Biochemist: The target is the bacterial nucleoid-associated protein Hoch_6869, and the binder is a nanobody, numbered sequentially along its chain.

Target: MSDKNMPDLGNLMNLAQKLQGDVNKLQDELSRMECEASSGGGMVTARVNGEYQVVSIAIDKNVVDPEDVGMLQDLVVAAVNQAMTKMRDTAQQEMAKLTGGINVPGMPKMF

Starting nanobody: QVQLQESGGGLVQAGGSLRLSCAASGNIRYLKTLGWYRQAPGKEREFVAAISNRGSPLYADSVKGRFTISRDNAKNTVYLQMNSLKPEDTAVYYCASISEMYWGQGTQVTVSS

Structure prediction before any mutation:
Amino acid sequence: MSDKNMPDLGNLMNLAQKLQGDVNKLQDELSRMECEASSGGGMVTARVNGEYQVVSIAIDKNVVDPEDVGMLQDLVVAAVNQAMTKMRDTAQQEMAKLTGGINVPGMPKMF
Amino acid sequence: QVQLQESGGGLVQAGGSLRLSCAASGNIRYLKTLGWYRQAPGKEREFVAAISNRGSPLYADSVKGRFTISRDNAKNTVYLQMNSLKPEDTAVYYCASISEMYWGQGTQVTVSS
Repeated sequence: MSDKNMPDLGNLMNLAQKLQGDVNKLQDELSRMECEASSGGGMVTARVNGEYQVVSIAIDKNVVDPEDVGMLQDLVVAAVNQAMTKMRDTAQQEMAKLTGGINVPGMPKMF
Repeated sequence: QVQLQESGGGLVQAGGSLRLSCAASGNIRYLKTLGWYRQAPGKEREFVAAISNRGSPLYADSVKGRFTISRDNAKNTVYLQMNSLKPEDTAVYYCASISEMYWGQGTQVTVSS
């Protein structure tokens, strides 16, 4: 009686394989995405991709001062970190939509 | 760690002036570039001004010519002189490290028309 209402092991394995395939496809799509963020009211803009590489940094020449590089350094750090956070948040949101909000063990967070 | 404490906010009429202060203490590594941000009700926090430990200022376009940022490194204090205030300058003003890792509690500035 109860066994007829239980999913068999083969069906569970098929669902797991499909989910893994969907996760792999999403990871590939996310790796091609880019996010950007700015600091200092737009003085520095960083763009990163879903592989968490910095793709570009744009710097307004008005913030470039050879006698005070500290301002530029801090602005670059801020822009890169904000862009990385945006990319991480995007990847987590898209993964949550796919998994219904269930954390997938062993999933890399570098996407 | 780092502590940032703002003061000097208040109510002022349009065209008036206020001077904000930010007293900073803690690990000097995180106090090199400090700045001001503001957040009006229902809006996102926005950059206002920053100043390096060497005294180089940076301003948002909306405040250039009206606001002046300065610092006294001996007192670890950063100042924002706000002149020609407008109702749209009404916001909570936050002192922060420019990396945005450390924030003060905020001080209210209200500019009446």

How does it sit?

Structural biologist: It lies against a target helix and neighboring loops. In CDR1, T33 touches the helix's M71 and hydrogen-bonds to D74. In CDR2, S52 and S56 hydrogen-bond to the target's loop residue D68, with R54 alongside, while L58 covers the target's G40, M43 and M71. Framework F47 rests on target G40 and G41, and CDR3's I98 meets target D74 and L75. All structures and outcomes here are computed, not measured. Each variant is compared with the template, the best design so far.

Biochemist: What happens with S52D, R54Y, I98L and S99P?

Structural biologist: S52 and R54 contact the target's D68, I98 meets D74 and L75, and S99 grazes A78. Predicted affinity decreases sharply, with no reliable pose. An aspartate facing D68 may be repelled, but any of the substitutions could contribute.

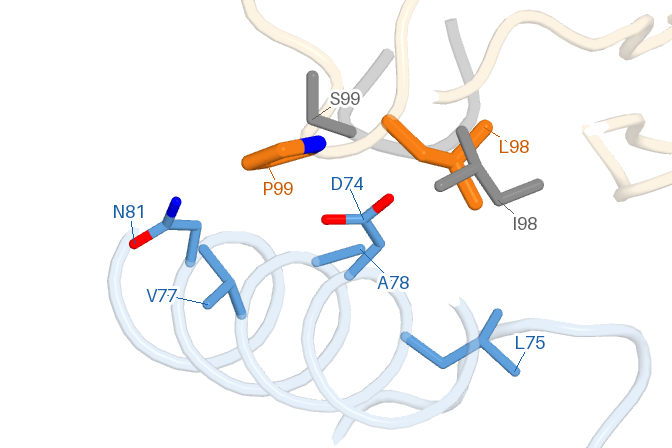
I98L and S99P near target D74, L75 and A78, with old side chains gray, new ones orange and target residues blue. Here and below, any dashes link polar atoms that lie close in one sampled model; the text follows the consensus of the predictions, so the two can differ.

Biochemist: And I51T, G55R, S56Q and I98K?

Structural biologist: I51 brushes the target's M71, G55 brushes D68, S56 bonds to D68, and I98 lies against D74 and L75. There is a large decrease in predicted affinity. The binder's placement is uncertain, so contacts cannot tell us why.

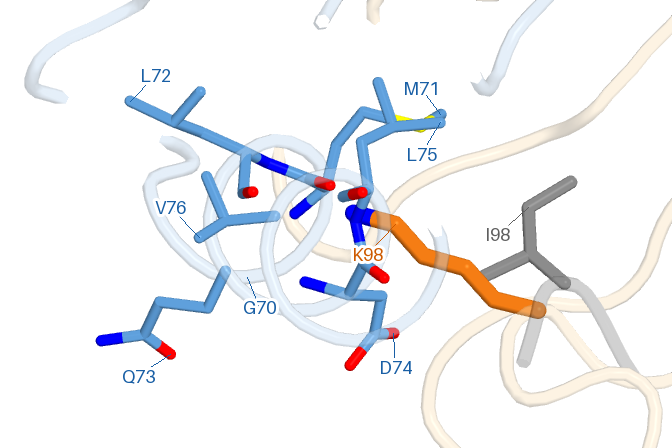
I98K, overlaid on the earlier pose, near target M71, D74 and L75.

Biochemist: What about T33R, A50L, I51L and S56T?

Structural biologist: T33 and S56 hydrogen-bond to target D74 and D68, respectively, while A50 and I51 skim M71. Predicted affinity decreases, and no dependable pose emerges. Larger side chains at 33 and 50 might crowd the helix.

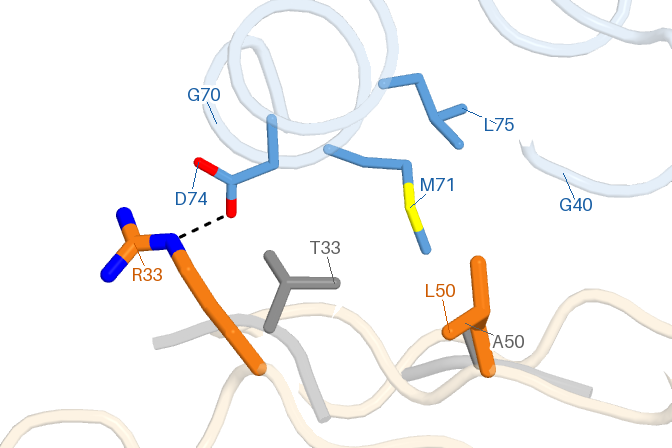
T33R and A50L near target M71, D74 and L75.

Biochemist: What does I98R do alone?

Structural biologist: It replaces the isoleucine lying against target D74 and L75. Predicted affinity decreases, leaving the pose unresolved. Arginine could in principle pair with D74, but this spot seems to prefer a nonpolar neighbor for L75.

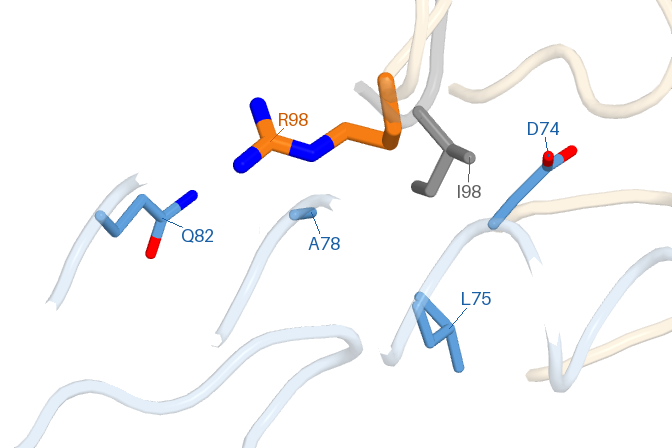
I98R near target D74, L75 and A78.

Biochemist: Take A50E, R54K and L58V.

Structural biologist: A50 grazes the target's M71, R54 leans on D68, and L58 spans G40, M43 and M71. The combination greatly decreases predicted affinity and has no trustworthy pose. A charge beside M71 or shorter reach at 58 could be responsible.

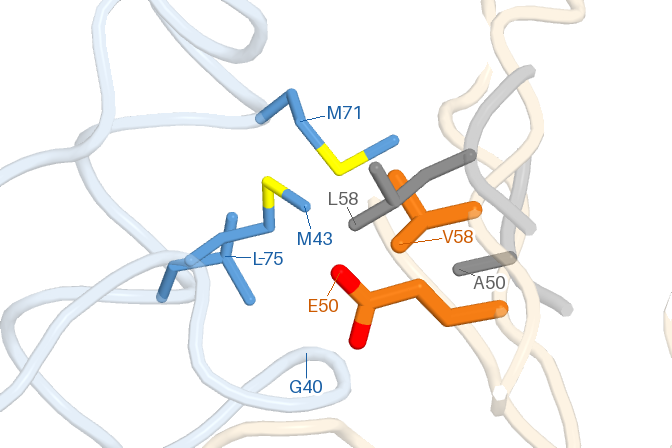
L58V and A50E near target G40, M43 and M71.

Biochemist: And R54K by itself?

Structural biologist: R54 rests against the target's D68. With lysine there, predicted affinity increases, and this becomes the template. K54 keeps that contact and adds a hydrogen bond to the target's E67 backbone. Its slimmer charged tip may fit this acidic loop better, and the previous loss probably came from the accompanying substitutions.

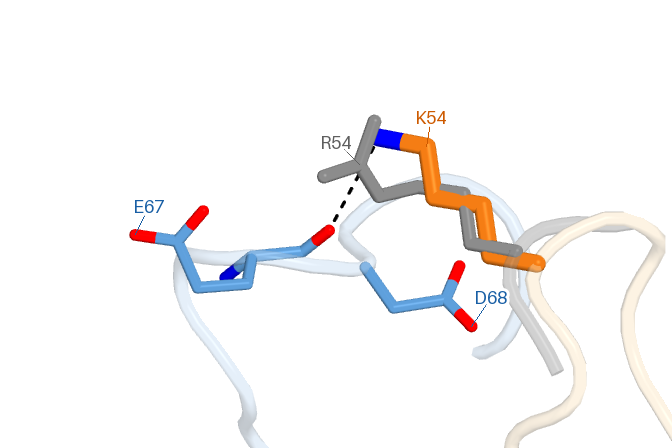
R54K beside target E67 and D68.

Biochemist: How do S56G, I98R and S99T fare?

Structural biologist: S56 bonds to target D68, I98 contacts D74 and L75, and S99 lightly meets A78. Predicted affinity decreases steeply, without a credible pose. I98R is unfavorable alone, and removing the hydroxyl at 56 may add to the cost.

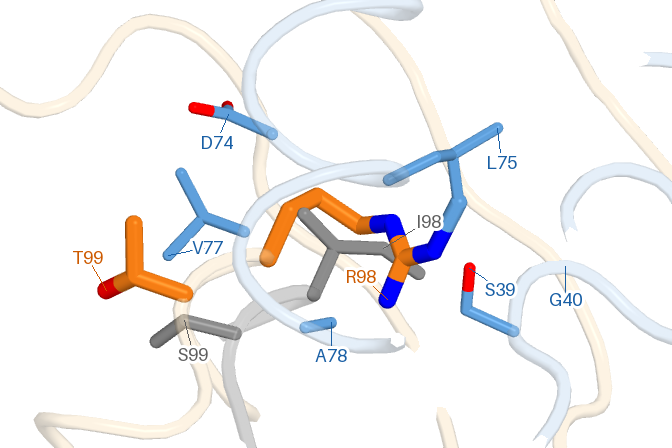
I98R and S99T near target D74, L75, V77 and A78.

Biochemist: What about L58P?

Structural biologist: In this template, L58 touches target G40 and M43. The decrease in predicted affinity is large. Proline reaches M43 and M71 but leaves G40. Although A50 gains M71, the K54 bond to E67 disappears, and T33 and S52 lose packing against the helix. Proline's constrained backbone may shift CDR2.

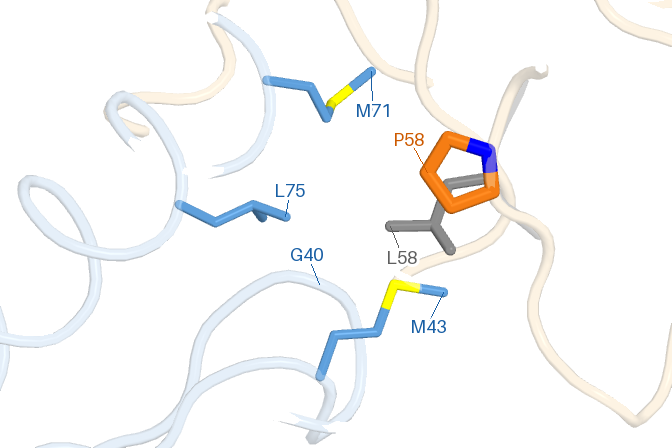
L58P near target G40, M43 and M71.

Biochemist: And A50S, I51Y, S56A and L58Y together?

Structural biologist: A50 and I51 sit at the edge of target M71, S56 bonds to D68, and L58 covers G40 and M43. Predicted affinity decreases substantially, and the pose is unreliable. Bulky rings or the missing hydroxyl at 56 are plausible causes.

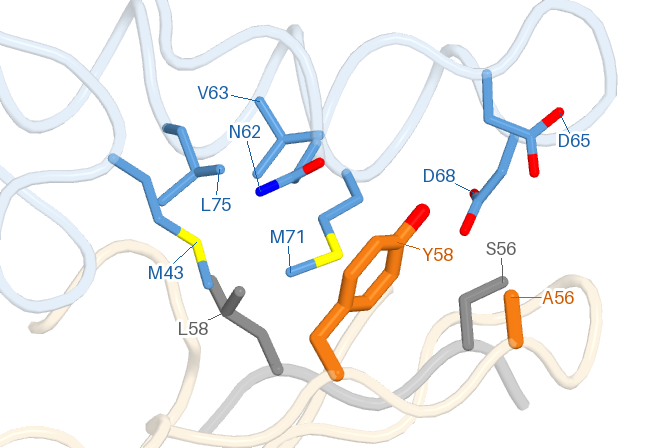
L58Y and S56A near target M43, D68 and M71.

Biochemist: What comes of S52D, S56N, L58Y and I98D?

Structural biologist: Both serines bond to target D68, L58 meets G40 and M43, and I98 meets D74 and L75. Again predicted affinity decreases sharply, with no settled pose. The new aspartates would face target aspartates, so repulsion may contribute.

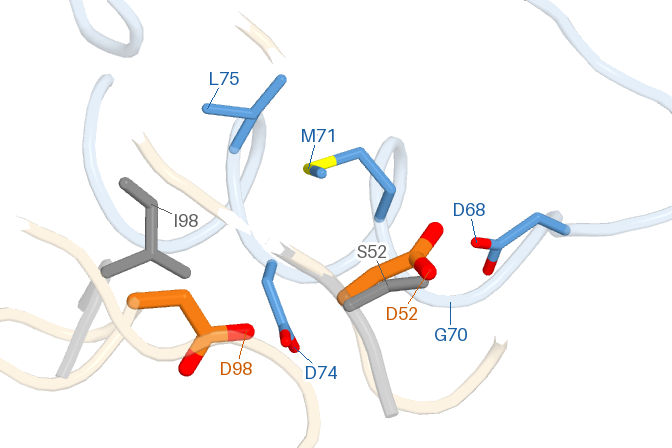
I98D and S52D, overlaid on the earlier pose, near target D68, D74 and L75.

Biochemist: What about T33D alone?

Structural biologist: T33 nestles against target M71 and D74, bonding to D74 through both side chain and backbone. This brings a large decrease in predicted affinity. D33 bonds to the M71 backbone instead, and its charge lies near D68 and D74. Repulsion and the lost bonds probably outweigh the packing gained by A50 and S99.

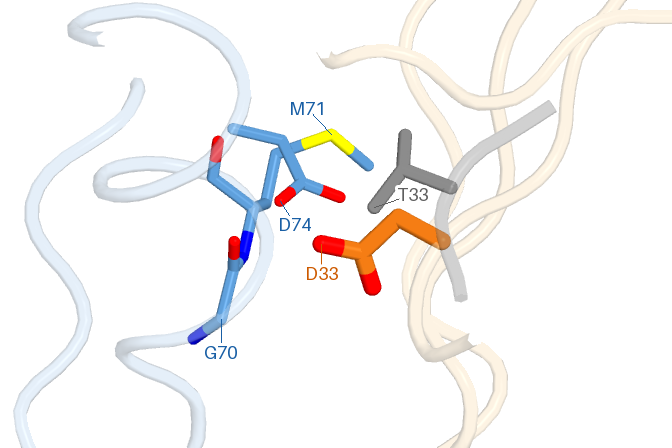
T33D near target G70, M71 and D74.

Biochemist: And S56D, L58I and I98L?

Structural biologist: The old residues contact target D68, the G40 and M43 patch, and D74 and L75, respectively. Predicted affinity is essentially unchanged, so the template stays. L98 keeps the same partners, I58 shifts to M71, and D56 sits near the like charges of D65 and D68. The binder's K32 gains contacts with target G70, Q73 and D74, including a hydrogen bond to Q73, which may offset the repulsion.

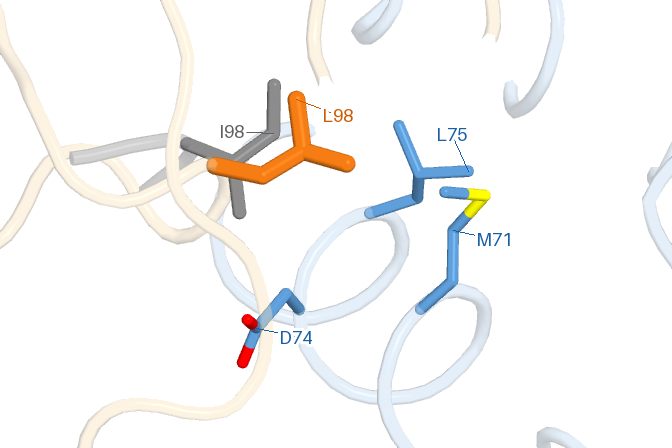
I98L near target M71, D74 and L75.

Biochemist: What do I28T, S52T and S99A do?

Structural biologist: I28 has no consistent target contact, S52 bonds to D68 and touches M71, and S99 grazes A78. Predicted affinity increases, and all three enter the template. T52 keeps the bond and fits against D68, G70 and M71, while A99 meets D74 and V77. The binder's K32 forms a salt bridge with D74, and A50 and L58 gain M71, though K54 loses its E67 bond, L58 leaves G40 and I98 leaves D74. Snugger packing against the helix may explain the gain, but no substitution is isolated.

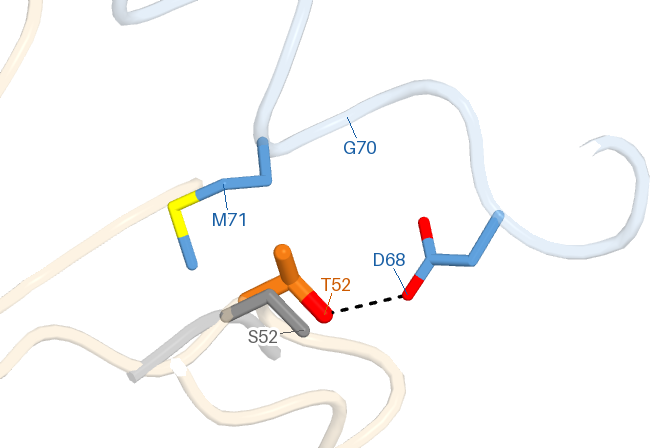
S52T near target D68, G70 and M71.

Biochemist: How about K32F, T33H, I51D and M101Y?

Structural biologist: K32 and T33 engage target D74, I51 skims M71, and CDR3's M101 touches A78 and Q82. Predicted affinity decreases greatly. F32 only brushes D74, and Y101 has no lasting contact. H33 and the binder's N53 now bond to D68, while T52 loses that bond. The interface appears to rearrange at the expense of its hold on D74.

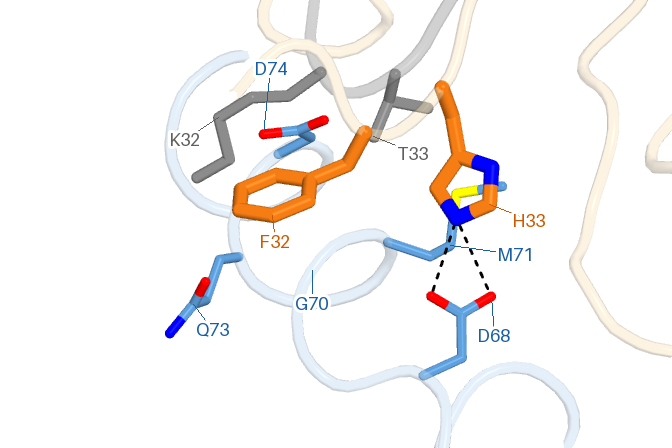
T33H and K32F near target D68, M71 and D74.

Biochemist: And T33I, I51L and L58Y?

Structural biologist: T33 bonds to target D74, I51 grazes M71, and L58 lies against M43, V63 and M71. A steep decrease in predicted affinity follows, with no convincing pose. Isoleucine lacks threonine's hydroxyl, and tyrosine may be too large at 58; either could matter.

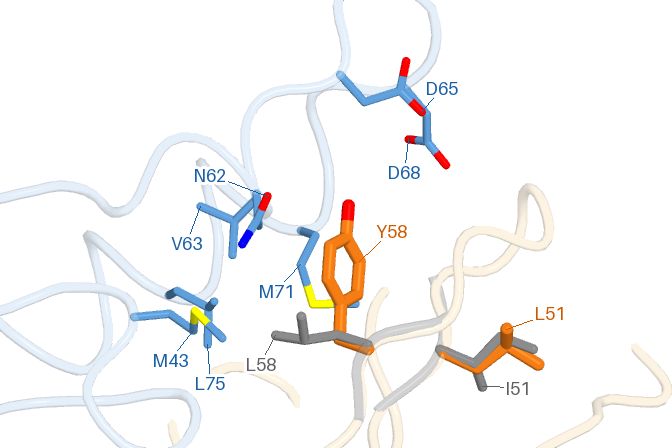
L58Y and I51L, overlaid on the earlier pose, near target M43, V63 and M71.

Biochemist: What about K32R, T52K and L58Y?

Structural biologist: K32 pairs with target D74, T52 fits against D68, G70 and M71, and L58 fills the methionine-lined patch. Predicted affinity decreases sharply, and placement is again uncertain. Lysine may be too long for 52. Every variant containing L58Y loses, though always with other substitutions present.

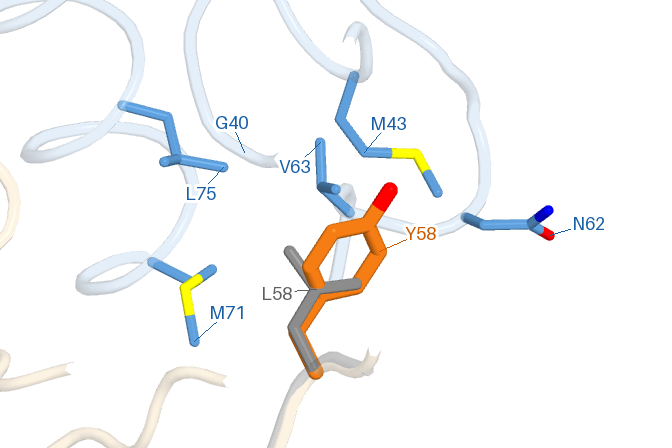
L58Y, overlaid on the earlier pose, near target M43, V63 and M71.

Biochemist: Take K32G, N53R, P57T and M101G.

Structural biologist: K32 makes the salt bridge to target D74, N53 has no regular contact, P57 brushes M71, and M101 touches A78 and Q82. Predicted affinity increases, making this the template. The salt bridge and the M101 contacts vanish, and none of the new residues makes a firm contact. However, L58 regains G40, and I98 settles against D74 and L75. The benefit may be indirect, perhaps because trimmed side chains let the binder seat better.

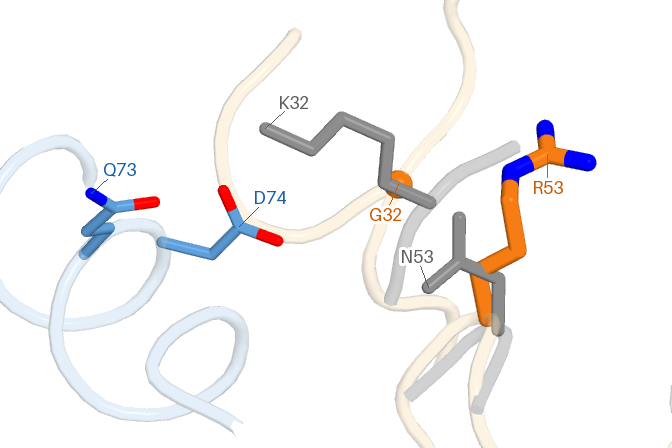
K32G and N53R near target Q73 and D74.

Biochemist: What does T33D do on this template?

Structural biologist: T33 still touches target M71 and bonds to D74. Predicted affinity decreases by a wide margin. D33 keeps the backbone bond but loses the side-chain bond and M71, while L58 leaves G40 and I98 leaves L75. As before, a carboxylate beside D74 is the likely problem.

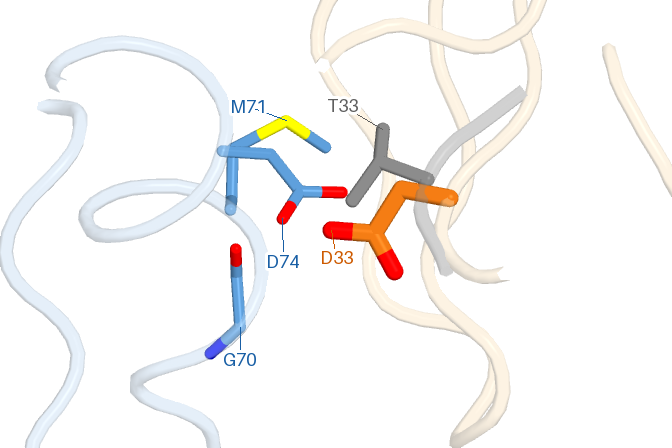
T33D beside target G70, M71 and D74.

Biochemist: And L58G?

Structural biologist: L58 spans target G40, M43, V63 and M71. Without its side chain, predicted affinity decreases. Glycine only skims the methionines, presumably leaving this hydrophobic patch unfilled.

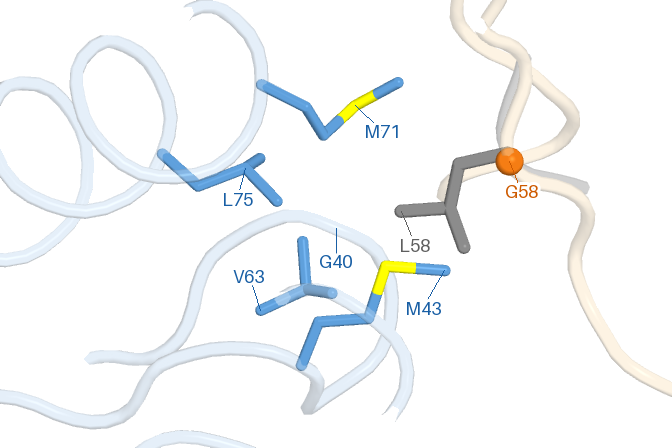
L58G near target G40, M43, V63 and M71.

Biochemist: Which design is best overall?

Structural biologist: The template carrying I28T, K32G, S52T, N53R, R54K, P57T, S99A and M101G. Its predicted affinity is far above the starting design's, and its interface is modelled with confidence.

Final nanobody: QVQLQESGGGLVQAGGSLRLSCAASGNTRYLGTLGWYRQAPGKEREFVAAITRKGSTLYADSVKGRFTISRDNAKNTVYLQMNSLKPEDTAVYYCASIAEGYWGQGTQVTVSS

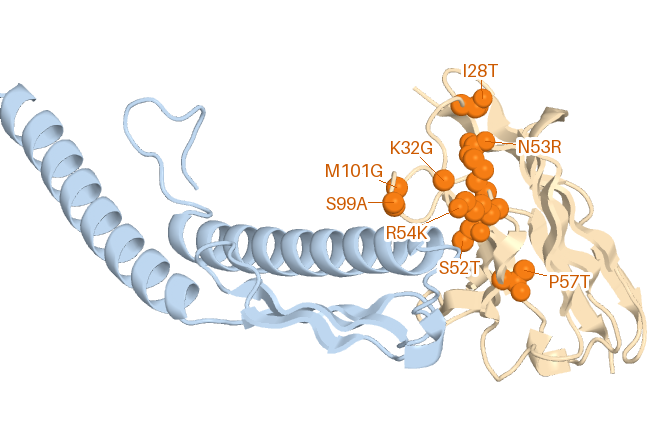
The final complex, with the target pale blue, the binder pale orange and side chains that differ from the start as orange spheres.

Biochemist: So what does this target want from a binder?

Structural biologist: The predictions favor compact hydroxyl groups for its aspartates and aliphatic side chains for its hydrophobic surface. T33 bonds to target D74, and T52 and S56 to D68, though the bond from 56 can be lost without a net cost in at least one combination. Beside D68, lysine is favored over arginine at 54.

Leucine at 58 covers target G40, M43, V63 and M71, and isoleucine at 98 meets D74 and L75; swapping those two residue types appears tolerated. F47 lies over the target's glycine loop, while small alanines at 50 and 99 fit against M71 and against D74 and V77, respectively.

The predictions most clearly disfavor aspartate at 33, arginine at 98, and proline or glycine at 58. Tyrosine at 58 and charged residues at 52 are suspect, but appear only in combinations. Although the site is acidic, the modelled salt bridge from 32 is dispensable, and close fit seems to matter more than added positive charge.